# A minibinder at the helices and tail of a DUF86 protein

A phenylalanine stands where the last helix of the target gives way to a short tail, offering an aromatic ring amid charged and aliphatic side chains. The target is a DUF86 domain-containing protein from Actinomycetota, and its partner is a 93-residue minibinder. However plausible they seem, all structures and binding effects here are predictions, not measurements.

Target sequence: MEIRVAKELLHVQRWLAVAASIVAKGADDYHADEVAQEAGDSLMIKLGEASKTLAARGVQAPPGVTWSDAAKNREKLAHHYSVVDRDVTWQTLSVALPQWQEALAPLFAEARAEFGINT

Starting binder: SESVKKFPEDAEEFVFYYNIFMNQYNGGASKSTLTKTFKTVLAVKRKVNDITRTIIFDDPEADDKILEKARIRARELRAMFDLAKSNYEKSQQ

The predicted pose of the binder on its target:
């Protein structure tokens, strides 16, 4: 695995972990917390940008992950942030991103091995 | 950066305790002695992993050359850790 691909995957793993911490507080807390909402939007932008980078480097998306859909979502948030549907974002954070975590886990393990950080 | 400077210090600390463990293992030390030392080896390896992650994620001065040097060293330390872990597990059977 190329070092820049491994680094990008480790960034994705970290951002998915932050998303999981938002989700762990529950939907009511997310909808009542503007800081969590802004953090969720930032994570979508970062994941979309990472998806574009991974696609450009020829990384095959595993079943259940679509690089182009995440890249399109990032473009919407970057240019139209004032018209963000919080229920759609919550669905992404709470359903789609846990599926990404599961599907990408083998790639995350490979990326950690490239940096010698498995124990 | 602080992370890039700290990495060699943590790597040297790991090698120090790794060598103590390997000398004890090769010298036939007790299970209790090996367990105590291996816990330290594991704790220091986790410190190295943490500083490696900081360099990857949080160090704006870590260019590809710095990342490659850290990667090479961290993989060497991982190979040492894997050997120490294998020897530890054998000693506990």
């Amino acid at each position: 695995m190329e070092i820049r691909v491994a680094k990008e995957l480790l960034h994705v793993q970290r951002w998915l972990a932050v998303a999981a911490s938002i989700v762990a507080k529950g939907a009511d807390d997310y909808h009542a917390d503007e800081v969590a909402q802004e953090a969720g939007d930032s994570l979508m932008i970062k994941l979309g940008e990472a998806s574009k980078t991974l696609a450009a480097r020829g990384v095959q998306a595993p079943p259940g992950v679509t690089w182009s859909d995440a890249a399109k979502n990032r473009e919407k948030l970057a240019h139209h942030y004032s018209v963000v549907d919080r229920d759609v974002t919550w669905q992404t954070l709470s359903v789609a991103l846990p599926q990404w975590q599961e599907a990408l886990a083998p790639l995350f393990a490979e990326a950690r091995a490239e940096f010698g950080i498995n124990t | 950066s602080e992370s890039v400077k700290k990495f060699p210090e943590d790597a040297e600390e790991f090698v120090f305790y790794y060598n103590i463990f390997m000398n004890q293992y090769n010298g036939g030390a007790s299970k209790s002695t090996l367990t105590k030392t291996f816990k330290t080896v594991l704790a220091v390896k986790r410190k190295v992993n943490d500083i490696t992650r900081t360099i990857i994620f949080d160090d704006p001065e870590a260019d590809d050359k710095i990342l490659e040097k850290a990667r090479i060293r961290a993989r060497e330390l991982r190979a040492m850790f894997d050997l120490a872990k294998s020897n530890y597990e054998k000693s506990q059977q």

That phenylalanine is F115. The site also includes E114 beside it, the tail from G116 to T119, and an N-terminal helix bearing I3, R4, K7, L10, H11 and R14. The binder meets them with its second and third helices. Each design is made from the running best, and its substitutions carry forward only if it ranks higher.

## The target's helical face and tail

The F57T form, altered in binder helix 2, is predicted to perform worse against the target than the running best. F57 lays its ring against target L10, H11 and R14, whereas the threonine variant has no reliably modelled pose. A short, partly polar side chain probably covers this patch poorly.

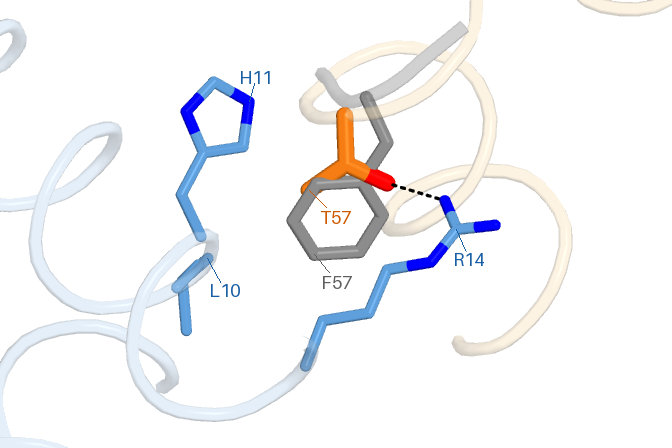
Binder substitution F57T beside target L10, H11 and R14, with the old side chain gray, the new one orange and target residues blue. These views use one predicted model apiece and draw its polar contacts as dashes; some don't hold up in repeat predictions, and the text doesn't count them.

Within binder helix 3, A74H and R78Q together leave predicted affinity about the same. A74 only grazes target F115 and G116, while histidine rests on F115. Q78 keeps the arginine's contacts with target G116 and N118 and adds a hydrogen bond to the I117 backbone. Other tail contacts appear, but binder R71 leaves F115, so gains and losses may cancel.

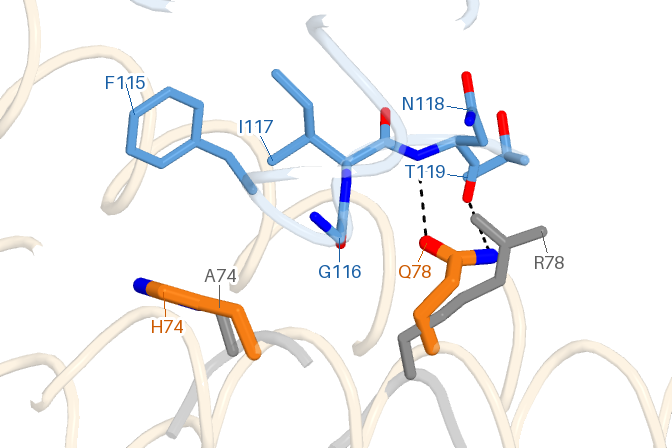
Binder substitutions A74H and R78Q with target F115 through T119.

For the variant pairing F57I with R71M, the computed verdict is a severely impaired binder. It gives up both the ring at 57 and a helix 3 arginine that lies against target I3, E114 and F115 and forms a salt bridge with E114. Methionine cannot supply that charge, but no dependable pose emerges, and either substitution could be responsible.

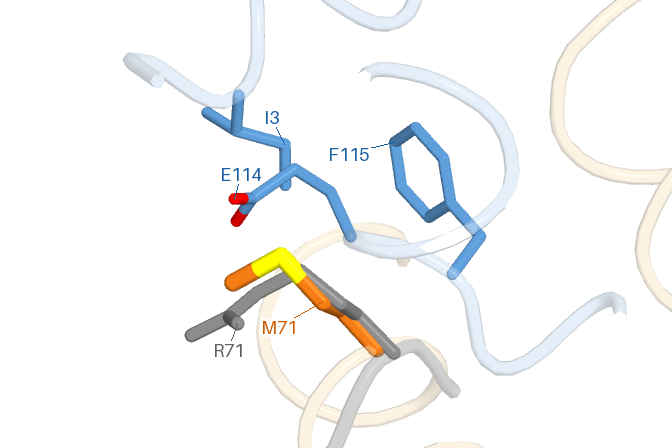
Binder substitution R71M among target I3, E114 and F115.

In silico, K45Q with T52W should lower affinity sharply. In binder helix 2, K45 donates a hydrogen bond to the backbone of target G116, and T52 sits against I117. The variant cannot be placed with confidence. Tryptophan may be too large for the space beside the tail, though losing the lysine could also matter.

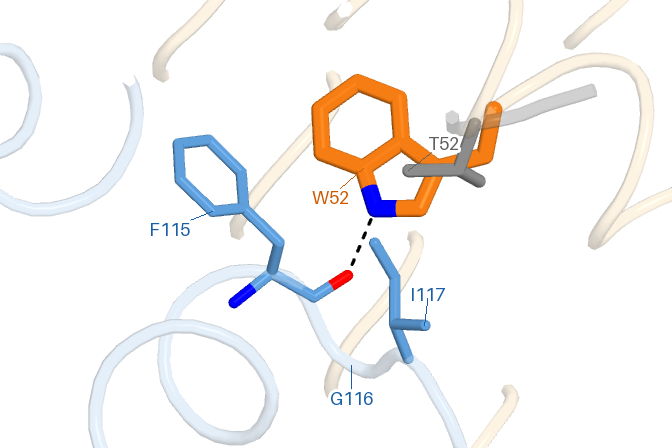
Binder substitution T52W next to target F115, G116 and I117.

## Around target E114 and F115

With I56E and R75H, predicted binding weakens greatly. Binder I56, in helix 2, touches the target's F115 ring, and R75, in helix 3, pairs with the charge of E114. The new contacts are uncertain. A carboxylate against an aromatic surface is a plausible liability, since it sheds water without gaining a partner, but its effect is not isolated.

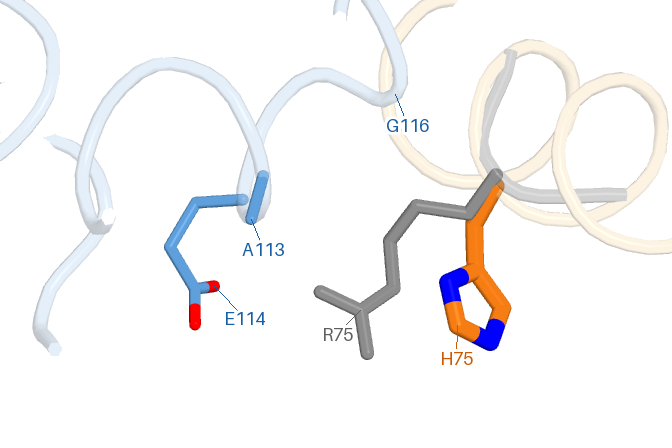
Binder substitution R75H, laid onto the earlier design's pose, near target A113, E114 and G116.

The variant carrying R53Y and R75Y roughly matches the running best in computed affinity. Each tyrosine keeps its arginine's neighbour, target I117 for position 53 in helix 2 and E114 for position 75, while hydrogen bonds along the tail rearrange. The salt bridge from 75 disappears, which suggests it is dispensable in this setting.

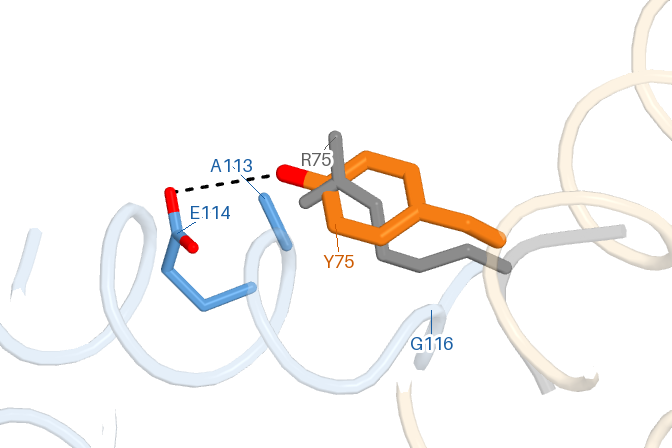
Binder substitution R75Y beside target A113, E114 and G116.

Against the target, the form with I56L and R71Y is expected to perform far worse than the running best. Both original side chains touch target F115, and their replacements yield no convincing complex. Leucine is a modest change of shape, whereas tyrosine replaces a flexible cation with a rigid ring. Chemistry casts more suspicion on R71Y, without proving the case.

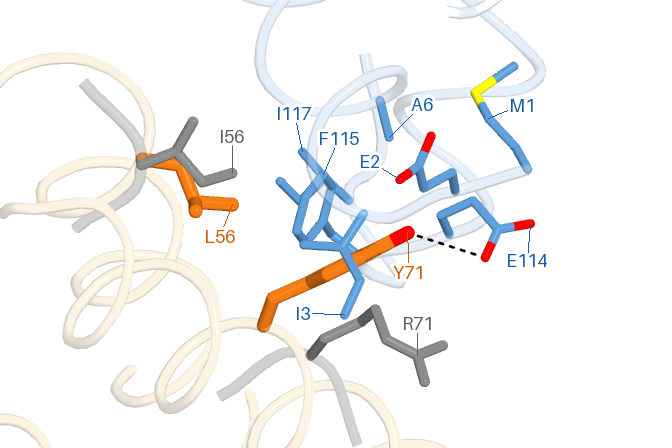
Binder substitutions I56L and R71Y with target residues including I3, E114, F115 and I117.

Changing the same binder positions by I56M and N-for-R at 71 (R71N) greatly decreases predicted affinity. Again the binding geometry is unresolved. Methionine remains hydrophobic, but asparagine has neither the reach nor the charge with which R71 spans target I3, E114 and F115. That loss may explain the result, although the two substitutions cannot be separated.

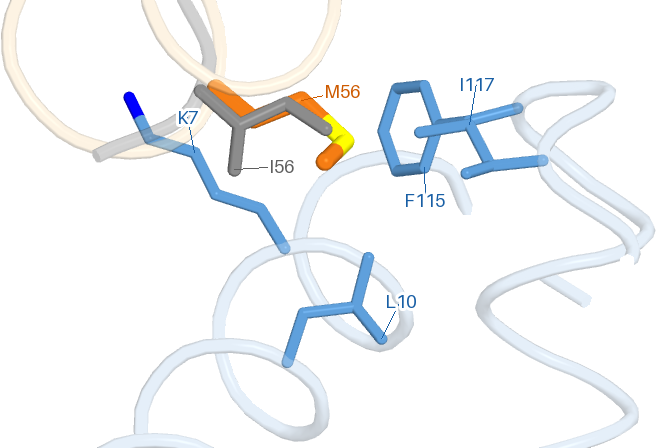
Binder substitution I56M among target K7, L10, F115 and I117.

For A74G, the computed verdict is an improved binder, and it becomes the running best. Glycine, like alanine, only brushes target F115 and G116, so the differences lie elsewhere. Binder T52 now reaches F115, L67 meets I3, and K45 bonds to N118, while N49 and R78 lose hydrogen bonds to the tail backbone. Removing a methyl group may let the helices settle differently against the target.

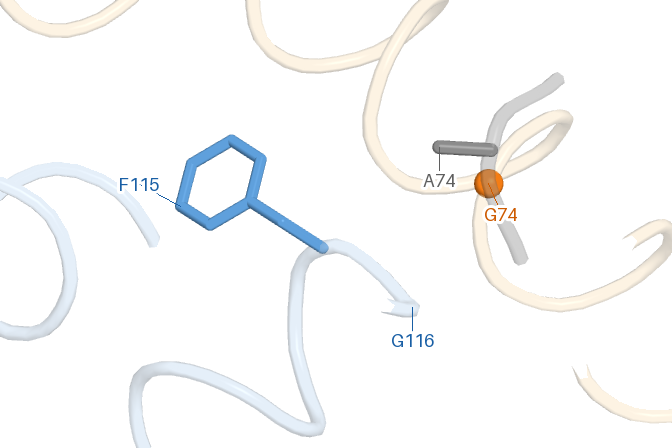
Binder substitution A74G opposite target F115 and G116.

## Along the tail and across to the N-terminal helix

In silico, N49S with L67V should make little difference to affinity. In binder helix 2, S49 stays against target I117 and exchanges the asparagine's hydrogen bond to T119 for bonds to N118. In helix 3, the shorter V67 loses I3 and merely skims F115. New backbone hydrogen bonds elsewhere may offset the lost salt bridge between binder D64 and target R4.

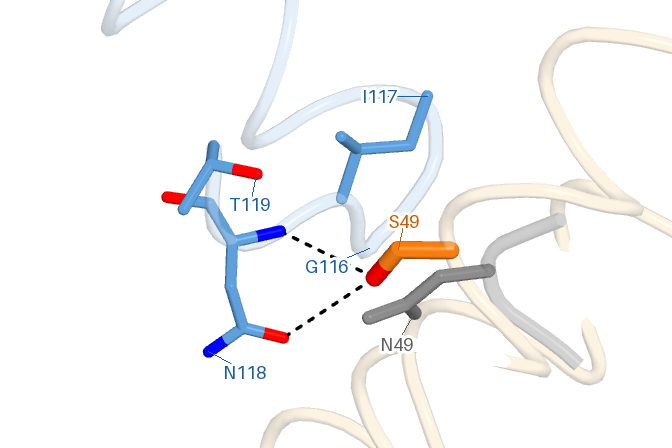
Binder substitution N49S alongside target G116 through T119.

With I56L and R75K, modelled binding holds steady. L56 keeps the isoleucine's contacts with target K7 and F115 but loses L10, and lysine preserves the salt bridge to E114. This tolerance of leucine points toward R71Y as the cause of the earlier decline, although the binder now also carries G74.

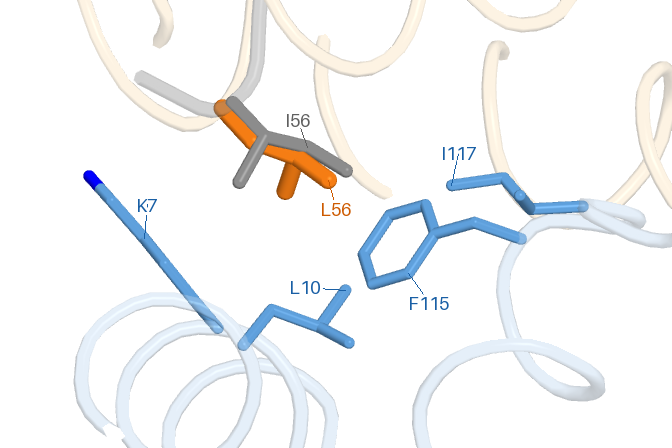
Binder substitution I56L facing target K7, L10, F115 and I117.

The variant bearing N49T and R78L is level with the running best in predicted affinity. T49 retains contact with target I117 but drops the hydrogen bond to T119, whose backbone now bonds to binder R53. Leucine touches G116 and N118 as the arginine does, so position 78 seems not to need a charge.

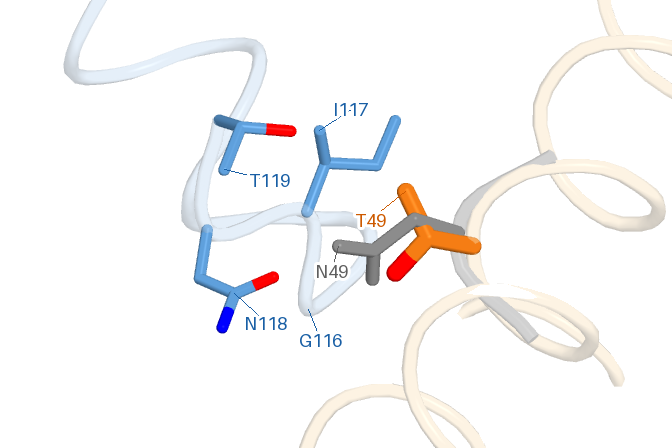
Binder substitution N49T beside target G116, I117, N118 and T119.

The G74L form is predicted to perform far worse than the running best. Glycine sits at the edge of contact with target F115 and G116, and leucine leaves the complex without a trustworthy pose. Crowding is a reasonable inference, but size alone cannot be the rule, because histidine is tolerated here alongside R78Q. A flat ring may fit where a branched chain cannot.

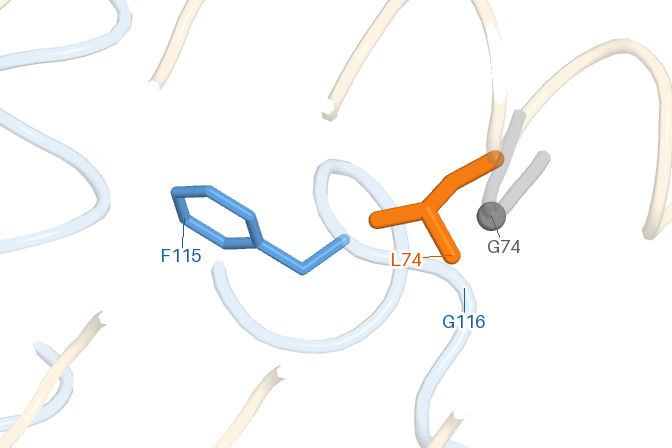
Binder substitution G74L opposite target F115 and G116.

Within binder helix 3, D64E and R78W do not appreciably alter computed affinity. The longer acid keeps the salt bridge with target R4 and also leans against that residue. Tryptophan extends the contacts of position 78 from G116 and N118 to A113 and I117. The broader footprint brings no evident advantage.

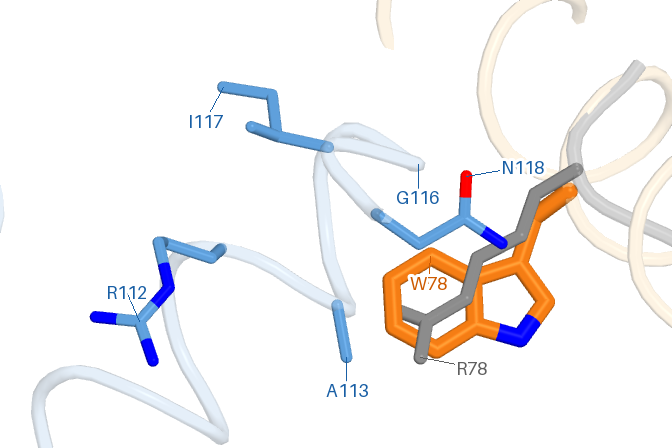
Binder substitution R78W with target R112, A113, G116, I117 and N118.

## Binder helix 2 opposite target L10 and I117

For I56Y combined with F57Y, the predicted verdict is a greatly impaired binder. The original pair covers target K7, L10, H11, R14 and F115, while the variant has no well-defined placement. Extra bulk at 56, or hydroxyl groups buried without partners, could disrupt this packing.

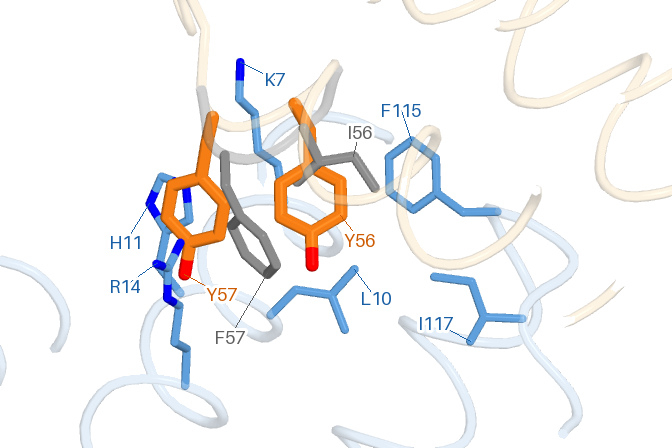
Binder substitutions I56Y and F57Y facing target K7, L10, H11, R14, F115 and I117.

In silico, T52V with F57L should raise affinity substantially, and both join G74 in the running best. Valine keeps the threonine's contacts with target F115 and I117, and leucine keeps the ring's contacts with L10, H11 and R14. The backbone of binder I56 gains a hydrogen bond to K7, while K45 loses its bond to N118. Replacing a hydroxyl with a methyl plausibly suits the nonpolar surroundings of 52, and leucine may fit more snugly, but neither can be credited alone.

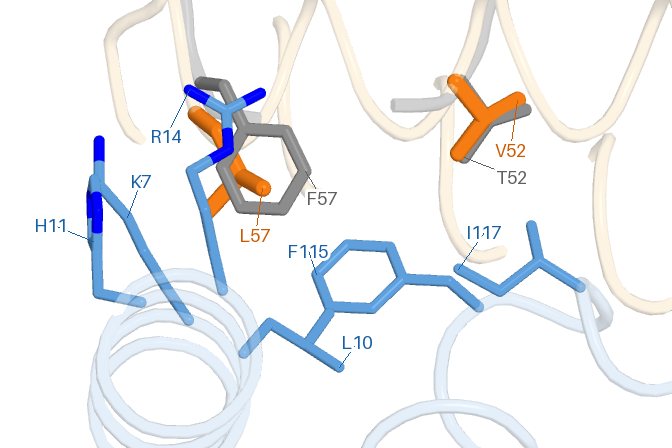
Binder substitutions T52V and F57L facing target K7, L10, H11, R14, F115 and I117.

With V48I and N49S, expected binding stays about where it is. Neither valine nor isoleucine at 48 makes lasting contact with the target. Serine remains against I117 but bonds to N118 instead of the I117 backbone. Binder K45 and R53 gain tail contacts and I56 loses L10, a reshuffling with no apparent net benefit.

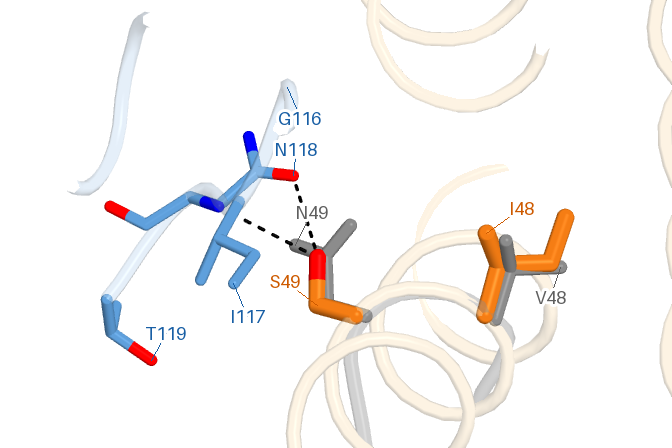
Binder substitutions V48I and N49S with target G116 through T119.

The variant with R53L and R78A has higher predicted affinity than the running best and replaces it. L53 gives up the arginine's hydrogen bond to the target I117 backbone, but now touches L10 as well as I117. A78 keeps G116 and releases N118. A hydrophobic link between the target's helix and tail may outweigh the lost polar contacts, though the share of each substitution is unknown.

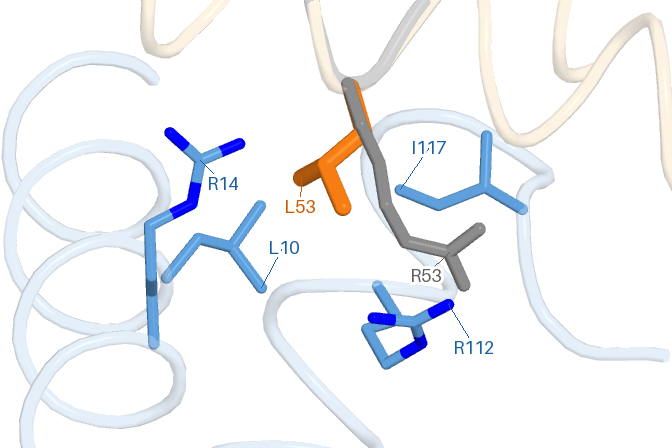
Binder substitution R53L among target L10, R14, R112 and I117.

## The interface as a whole

The best design overall carries T52V, R53L, F57L, A74G and R78A. It ranks far above the start in predicted binding, and its interface is modelled with confidence.

Final binder: SESVKKFPEDAEEFVFYYNIFMNQYNGGASKSTLTKTFKTVLAVKRKVNDIVLTIILDDPEADDKILEKARIRGRELAAMFDLAKSNYEKSQQ

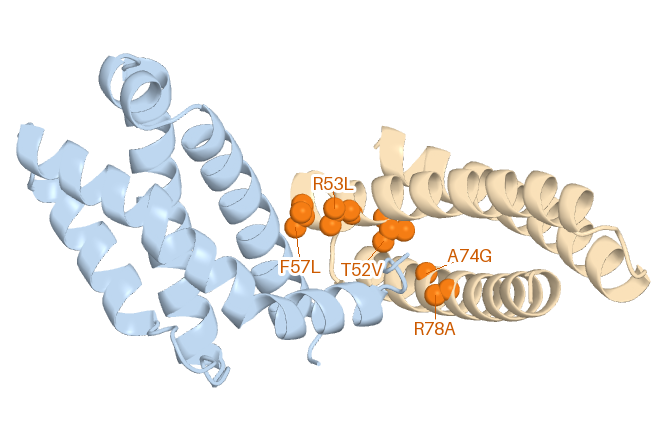
The final complex, with the target pale blue, the binder pale orange and side chains that differ from the start as orange spheres.

The predictions favor an aliphatic face on binder helix 2, with V52 against target F115 and I117, L53 between L10 and I117, I56 over K7, L10 and F115, and L57 on L10, H11 and R14. Leucine can also serve at 56. In helix 3 they favor glycine at 74 and keeping R71 paired with target E114. Every design lacking that arginine fares far worse, although each also carries another substitution.

Around this centre, the modelled binder holds target R14 and R4 with acids at 58 and 64, engages the tail backbone through K45 and N49, and rests F81 on T119. Positions 49, 75 and 78 accept several side chains, and extra tail contacts do not reliably help. The predictions argue against threonine at 57 and leucine at 74 and, less certainly because the evidence comes from paired substitutions, against large aromatic rings at 52 or 56 and a negative charge at 56.